Engineer: The surface to cover is a patch of loops and neighbouring helices on the ENTH domain of the clathrin interactor EPSIN 1 from Arabidopsis thaliana. The binder is a helical miniprotein of 93 residues.

The target sequence is: LKVLKVPEMEQKVLDATDNEPWGPHGTALAEIAQATKKFSECQMVMSVLWTRLSETGKDWRYVYKALAVIDYLISNGSERAVDEIIEHTYQISSLTSFEYVEPNGKDVGINVRKKAENIVALLNNKEKISEIR

The starting design is: QQLTQAEQQARDQEELETSIFDIFLQGEALYDQLVAQGVSAAEILRQLDAFFDRLWEPLRREFESRFSARKLARLRRKSKEENRPFFEVLLAQ

Predicted starting complex, target first:
């Protein structure tokens, strides 16, 4: 019997950007960053991240964790990954207005907004990006 | 407005998960602060362990109340065998 397998790196990125109330962990981040040094793996990593950024509402942790991976890649990923992230600044910037309030009234969307704001600020400062790499 | 039992259970779970993630985010903020201050890696781990032990205590008690003493003992053994923090093993349940 054939078993369909998700590519190992795709699964690692999906696991790092899941809806669990913890993570992503540093070892996963480091493995993902290393993978961006190979063209085909970088394309797979970035594709999953952009898809995760499109989540809304109660799935806000998917969005937050994708931003966390993106933030790590700006410092630790390949130049190819950083260039693609810069090309998607507008998509990340749209998340600075992300909204989700839990039924109990807590504004959890603020976590997404703050993370997006910090990333956009970094992306608009290329000298800082060179410095932290 | 009266909620059904299922709706109330879903709200309670969402609120719990938010509380858990808030603590995780606070731990990340503490880590970033300590790195920026130049604290050694060993001291960072010590401070993070103490921070999580303190902040997780109320949530840990709530999670542990969901399991028997036998189950908790098994999970503690799993934590040691897998070299994973007990809270991580507990939360994965």
């Amino acid at each position: 019997l054939k078993v369909l397998k998700v590519p190992e790196m795709e699964q690692k990125v999906l696991d790092a950007t899941d809806n669990e109330p913890w993570g992503p962990h540093g070892t996963a981040l480091a493995e993902i960053a290393q993978a961006t040094k190979k063209f085909s793996e970088c394309q797979m990593v970035m594709s999953v991240l952009w898809t995760r950024l499109s989540e809304t509402g109660k799935d806000w942790r998917y969005v937050y964790k994708a931003l966390a991976v993106i933030d790590y890649l700006i410092s630790n990923g390949s130049e190819r990954a950083v260039d693609e992230i810069i090309e998607h600044t507008y998509q990340i910037s749209s998340l600075t207005s992300f909204e989700y309030v839990e039924p109990n009234g807590k504004d959890v969307g603020i976590n997404v907004r703050k993370k997006a704001e910090n990333i956009v600020a970094l992306l608009n400062n290329k000298e800082k990006i060179s410095e932290i790499r | 407005q009266q909620l059904t039992q299922a709706e109330q259970q879903a709200r309670d779970q969402e609120e719990l998960e938010t509380s858990i993630f808030d603590i995780f985010l606070q731990g990340e903020a503490l880590y970033d602060q300590l790195v920026a201050q130049g604290v050694s890696a060993a001291e960072i781990l010590r401070q993070l362990d103490a921070f999580f032990d303190r902040l997780w205590e109320p949530l840990r008690r709530e999670f542990e109340s969901r399991f028997s003493a036998r189950k908790l003992a098994r999970l503690r053994r799993k934590s040691k065998e897998e070299n994973r923090p007990f809270f991580e093993v507990l939360l994965a349940q």

How do they meet?

Analyst: The structures and binding effects here are all computed, and only experiments could confirm them. Binder helix 1 makes most of the contacts. Its F21 lies among target P21, W22, W60, R61, Y64 and K65, and its F24 rests on target W22 and G23. Binder T18 hydrogen-bonds to target E102, while binder E17 and D22 form salt bridges with target R61 and K106, respectively. From helix 3, binder L91 reaches target W22.

Engineer: What happens in a mutant with F24W and F87M?

Analyst: It ranks higher and becomes the working design. The tryptophan keeps the contacts with target W22 and G23, extends to target H25 and hydrogen-bonds to the G23 backbone, using a ring NH that phenylalanine lacks. Binder position 87, in helix 3, has no lasting contact before or after. The tryptophan is the likelier cause, but the changes are not separated.

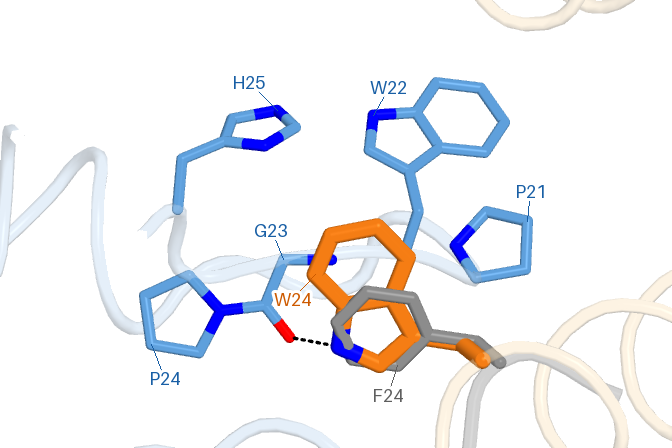
F24W, with the old side chain in gray, the new in orange and target P21 through H25 in blue. Only one of the repeated predictions is pictured each time, with dashes for its possible hydrogen bonds; some don't hold up in repeat predictions, and the text doesn't count them.

Engineer: What about reversing both, with W24F and M87F, and adding V35M?

Analyst: Predicted affinity decreases. Binder position 24 loses target H25 and the bond to target G23, while positions 35 and 87 stay off the target. Binder L91 gains backbone hydrogen bonds to the same loop, apparently without making up the difference.

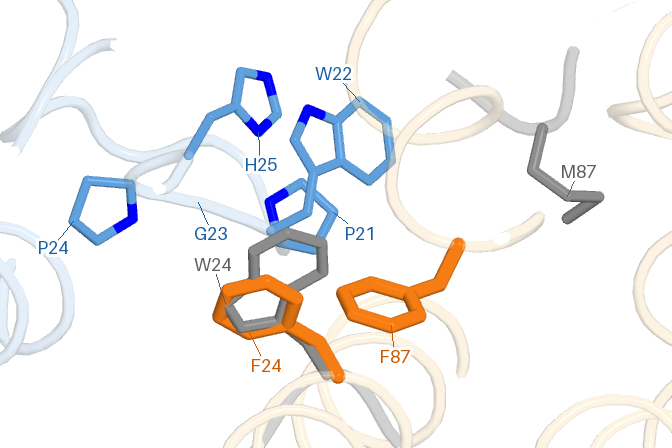
W24F and M87F with target W22, G23 and H25.

Engineer: And two arginines in helix 1, E17R and V35R?

Analyst: They are predicted to be harmless, with no gain to carry forward. Binder R17 trades attraction to target R61 for likely repulsion, but gains a salt bridge with target E20 and a hydrogen bond to the target N19 backbone. Binder E14 takes over the pairing with R61, so the effects may cancel. Binder R35 makes no stable contact.

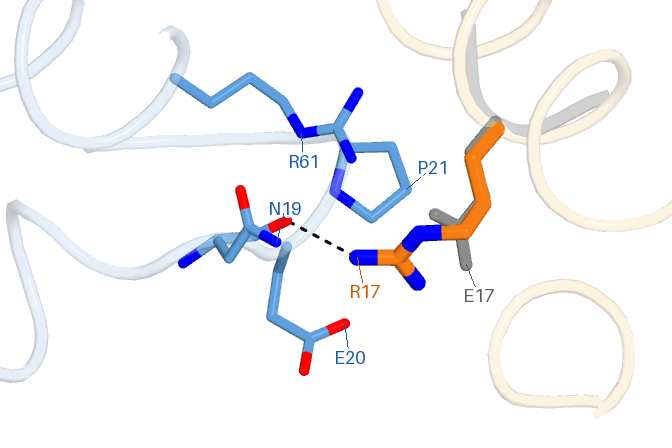
E17R among target N19, E20, P21 and R61.

Engineer: How does W24F fare with F51E?

Analyst: The rank is about the same. Binder F24 touches only target W22, and position 51, in helix 2, is off the interface either way. Binder L25 gains contact with target N111 and binder E88 bonds to target H25, which may offset the smaller ring.

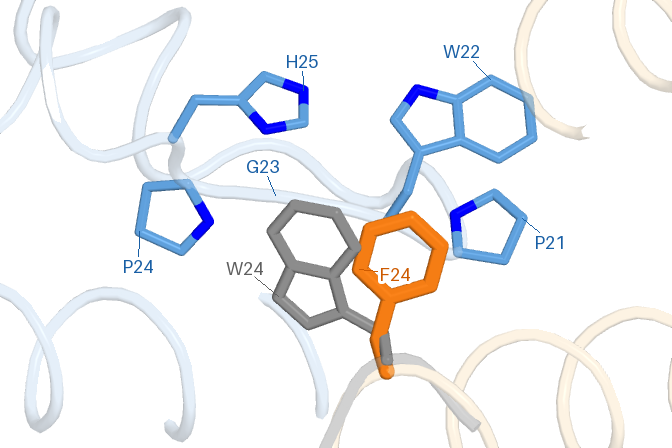
W24F beside target P21 through H25.

Engineer: Suppose W24F comes with E17K instead.

Analyst: Predicted affinity is essentially unchanged. Binder F24 again keeps only target W22. The lysine still lies against target P21 but puts a positive charge beside target R61. New salt bridges, from binder E14 to R61 and from binder E28 to target K115, may compensate.

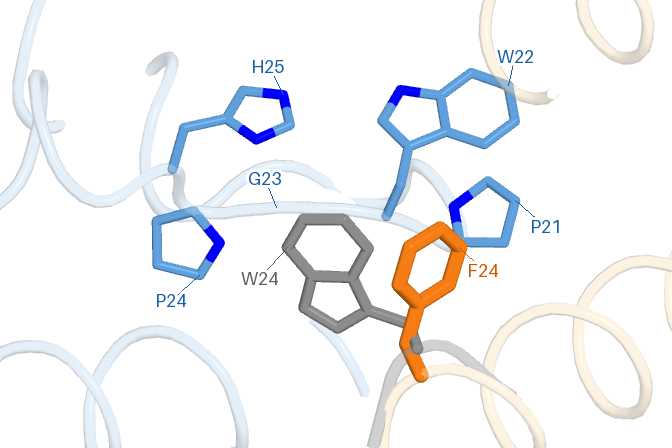
W24F with target W22, G23 and H25.

Engineer: What of W24F with D49E and F52H in helix 2?

Analyst: This mutant ranks level with the working design. Neither helix 2 position engages the target. Binder F24 retains target W22 and G23 but loses the hydrogen bond and target H25, which binder E88 picks up. The tryptophan's extra contacts seem dispensable in some settings.

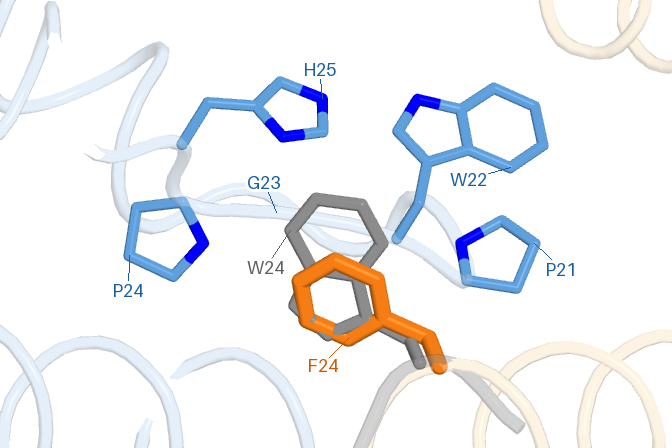
W24F and the target stretch from P21 to H25.

Engineer: And E14A, W24F and Q26R together?

Analyst: That is a slightly poorer predicted binder. Alanine at binder position 14 loses the hydrogen bond to target Y100 and only grazes target E102, and binder F24 keeps just target W22. Binder R26 finds no partner, and the salt bridge from binder D22 to target K106 disappears. Any of these losses could contribute.

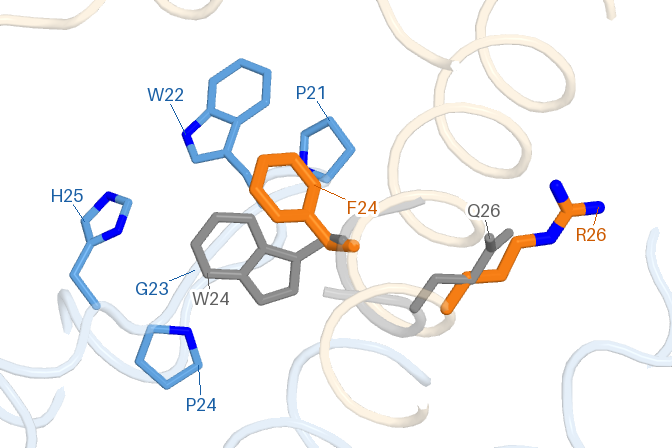
W24F and Q26R with target P21 through H25.

Engineer: What do W24T and L91W do?

Analyst: Predicted affinity decreases sharply, and the binder can no longer be placed reliably, so its new contacts are unknown. Both original side chains lie against target W22. Threonine may be too small to cover that loop, and tryptophan too bulky at position 91, but the blame cannot be divided.

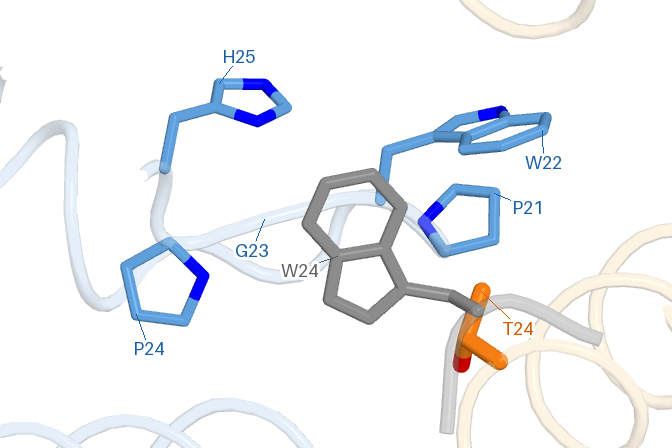
W24T with target W22, G23 and H25.

Engineer: How about removing two negative charges with E15T and E17V?

Analyst: The pair is predicted to be harmless. Binder T15 preserves the hydrogen bond to target N104, though with less packing. Binder V17 stays against target P21 and gives up the salt bridge to target R61, suggesting that this bridge is not essential.

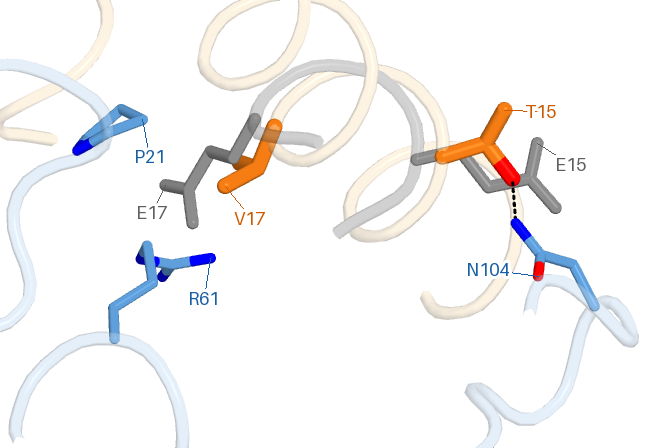
E17V and E15T with target P21, R61 and N104.

Engineer: What if E17R is paired with P58K?

Analyst: It ranks slightly higher, and both changes join F24W and F87M in the working design. Binder R17 keeps target P21 and bonds to the target N19 backbone, while binder E14 replaces it as the partner of target R61. Position 58, in helix 2, does not engage the target. Since E17R gives no gain alongside V35R, the contacts alone do not explain this small one.

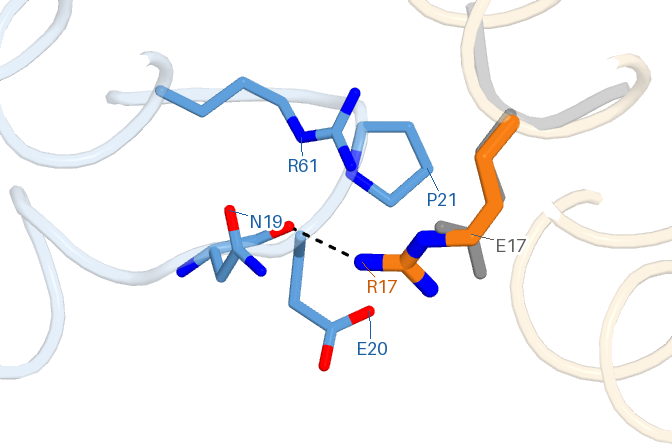
E17R beside target N19, E20, P21 and R61.

Engineer: From that design, what is the effect of W24F and M87F?

Analyst: The rank hardly moves. Binder F24 loses target H25 and the bond to target G23, while either residue at binder position 87 now touches target W22. Added contacts from binder R11 and E15 to target P103 and N104 may balance the loss. The working design keeps W24 and M87.

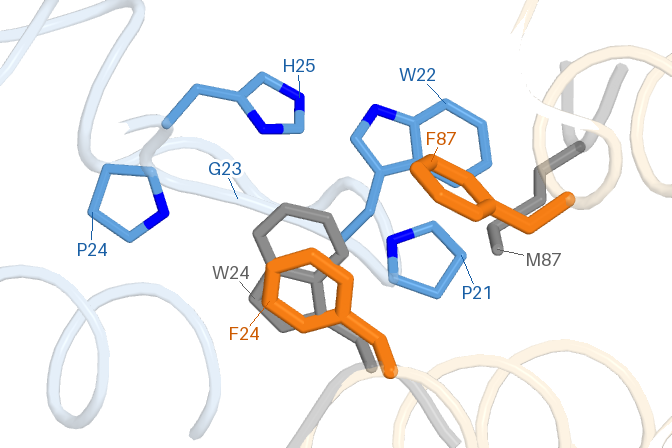
W24F and M87F beside target P21 through H25.

Engineer: And Q9A with E88F?

Analyst: The combination is predicted to be harmful. Binder position 88, in helix 3, lies against target W22 as either glutamate or phenylalanine, and position 9, in helix 1, has no lasting contact. The contacts offer no clear reason for the drop.

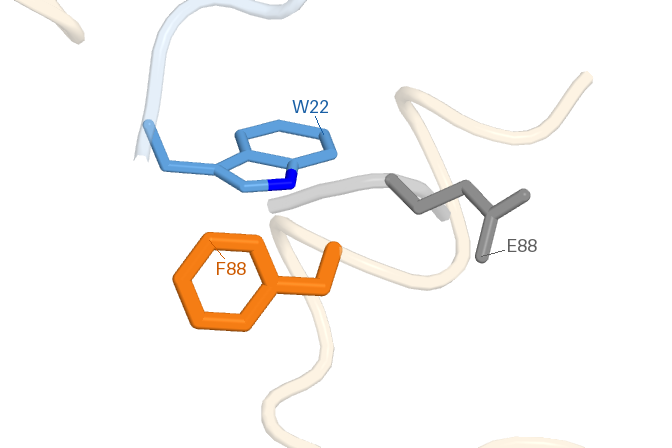
E88F with target W22.

Engineer: What comes of R17Y, T18R and L91N?

Analyst: The mutant is a far poorer predicted binder, with no trustworthy bound arrangement. In the working design, binder R17 bonds to target N19, binder T18 fits against target E102 and K106, and binder L91 covers target P21 and W22. A long arginine may not fit the threonine's place, and polar asparagine may suit those rings poorly, but no change is isolated.

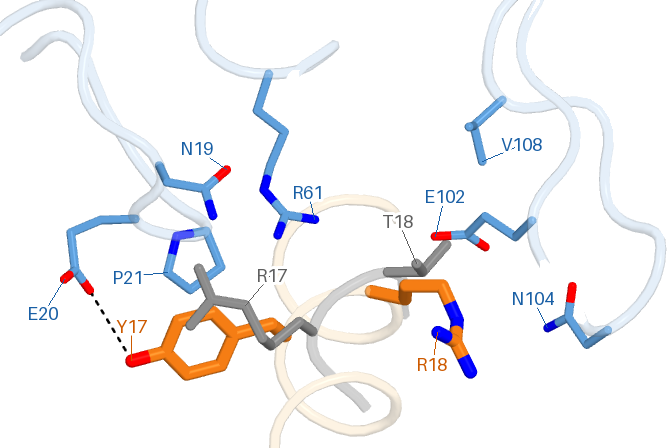
R17Y and T18R with target N19, P21, R61 and E102.

Engineer: How do R17K and F21Y compare?

Analyst: Predicted affinity holds steady. The tyrosine keeps all of the phenylalanine's neighbours and adds a hydrogen bond to the target G23 backbone. The lysine stays on target P21 but loses the bond to target N19. One may offset the other, or both may matter little.

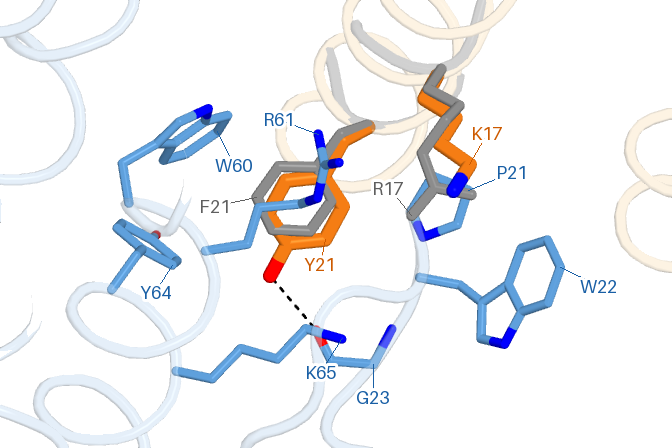
F21Y and R17K with target P21, G23, R61 and Y64.

Engineer: What about E14A with R17E?

Analyst: It ranks about the same. Binder A14 cannot pair with target R61, but the restored E17 does, so either position seems able to supply that partner. The bond to target N19 goes, and binder W24 also loses target H25 and its bond to target G23, at no evident net cost.

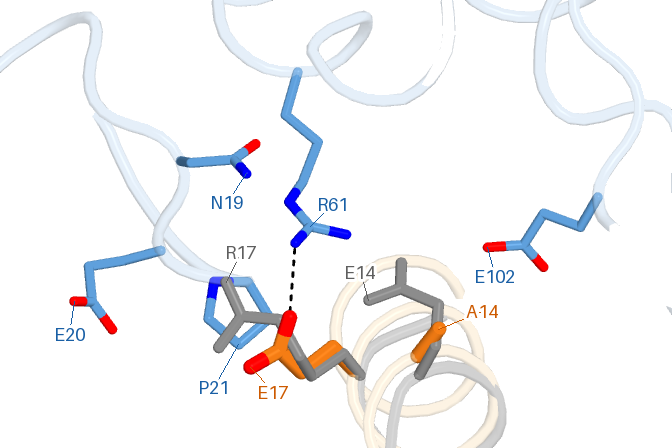
R17E and E14A with target N19, P21, R61 and E102.

Engineer: And those same changes, E14A and R17E, plus W24F?

Analyst: Now the mutant ranks lower than the working design. Binder positions 14 and 17 behave as before, and F24 rests on target W22 and G23. Only W24F separates these two mutants, so tryptophan is favored in this setting. Its hydrogen bond is already absent in the previous mutant, which suggests that the larger ring itself helps.

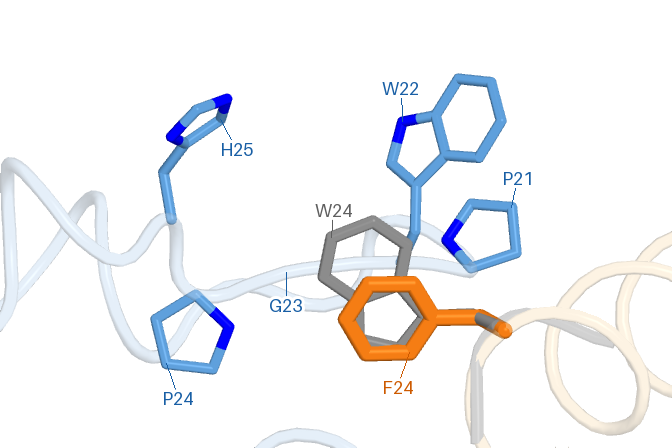
W24F against target P21 through H25.

Engineer: What happens with F21M, L25M and E28R, all in helix 1?

Analyst: Together they are predicted to be harmless. Binder M21 keeps only target P21 and Y64 from the phenylalanine's broad site, and binder M25 matches leucine on target Y64 and N111. Position 28 only skims the target either way. Binder W24 shifts toward target P24, losing its backbone bond and target H25. Why so much lost packing is tolerated is unclear.

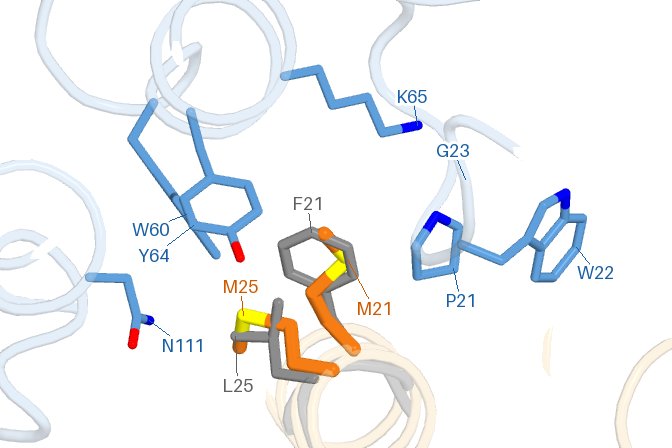
F21M and L25M with target P21, W22, Y64 and N111.

Engineer: And V35R, E88F and L91A?

Analyst: Predicted affinity increases, and all three enter the working design. Binder positions 88 and 91 both let go of target W22, and none of the new side chains holds a contact. Instead, binder I20, K78 and S79 settle against W22. The smaller alanine may let helix 3 sit differently. V35R and E88F bring no gain in their earlier pairings, which points toward L91A without isolating it.

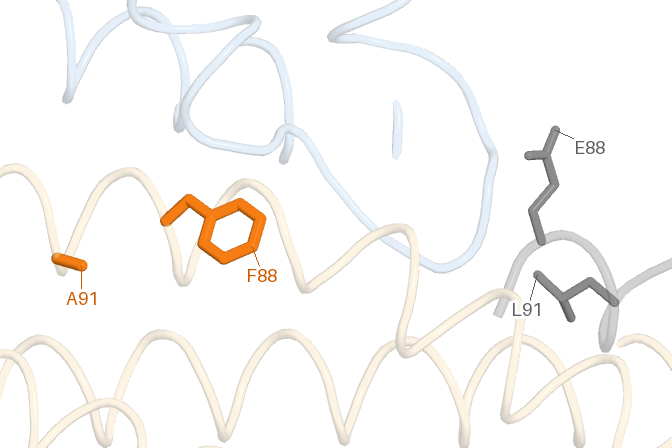
L91A and E88F, with the old binder laid onto the new pose and no target residue near enough to draw.

Engineer: What is the result of Q5P, E15A and T18D?

Analyst: It ranks far lower. Binder position 5 is off the target, and position 15 only brushes target N104 before and after. Binder D18 gains a salt bridge with target R61, but replaces threonine's hydrogen bond to target E102 with a nearby like charge. That repulsion is a plausible cause, though proline could also disturb helix 1. Binder I20 and K78 lose target W22 as well.

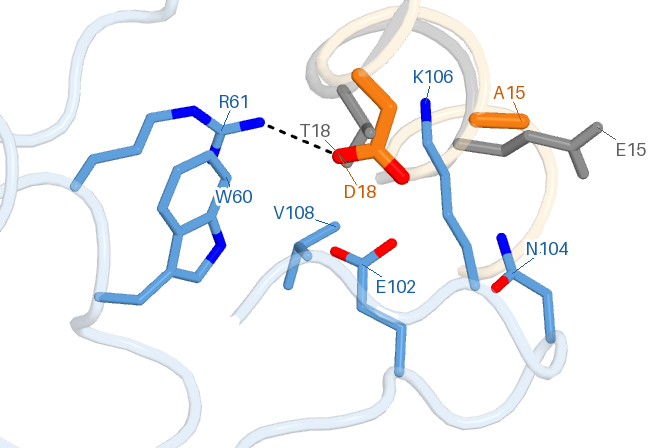
T18D and E15A with target R61, E102, N104 and K106.

Engineer: Which design is best overall?

Analyst: The one carrying E17R, F24W, V35R, P58K, F87M, E88F and L91A. It ranks far higher than the start, and its modelled interface is moderately confident.

Its sequence is: QQLTQAEQQARDQEELRTSIFDIWLQGEALYDQLRAQGVSAAEILRQLDAFFDRLWEKLRREFESRFSARKLARLRRKSKEENRPFMFVLAAQ

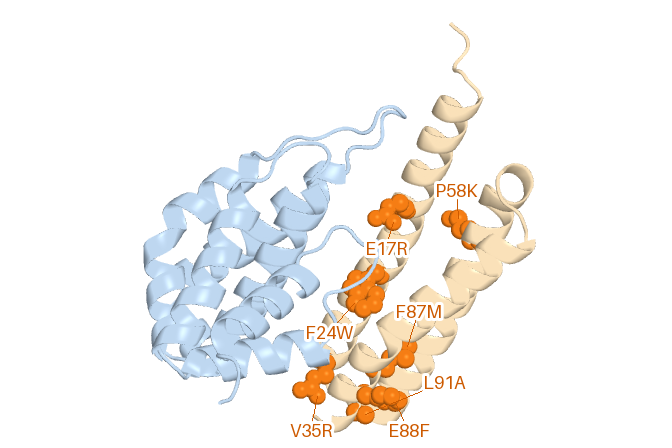
The whole final complex, with the target pale blue, the binder pale orange and the side chains that differ from the start as orange spheres.

Engineer: So what does this target want from a binder?

Analyst: The predictions favor covering the target loop from P21 to H25, especially W22. Tryptophan suits binder position 24, although phenylalanine often does as well. Binder positions 21 and 25 take largely hydrophobic side chains beside target Y64, with tyrosine tolerated at 21 and methionine at both. Binder I20 and the helix 3 residues K78, S79 and E82 gather around target W22, in a design with a small residue at 91.

On the polar side, they favor keeping binder T18 against target E102, binder D22 beside target K106, and an acidic residue at binder position 14 or 17 near target R61, though that pairing appears dispensable and position 17 accepts varied side chains. The changes to avoid are a charge at binder position 18, threonine at 24, and tryptophan or asparagine at 91. Each appears in a mutant with a large predicted loss, although always alongside other changes.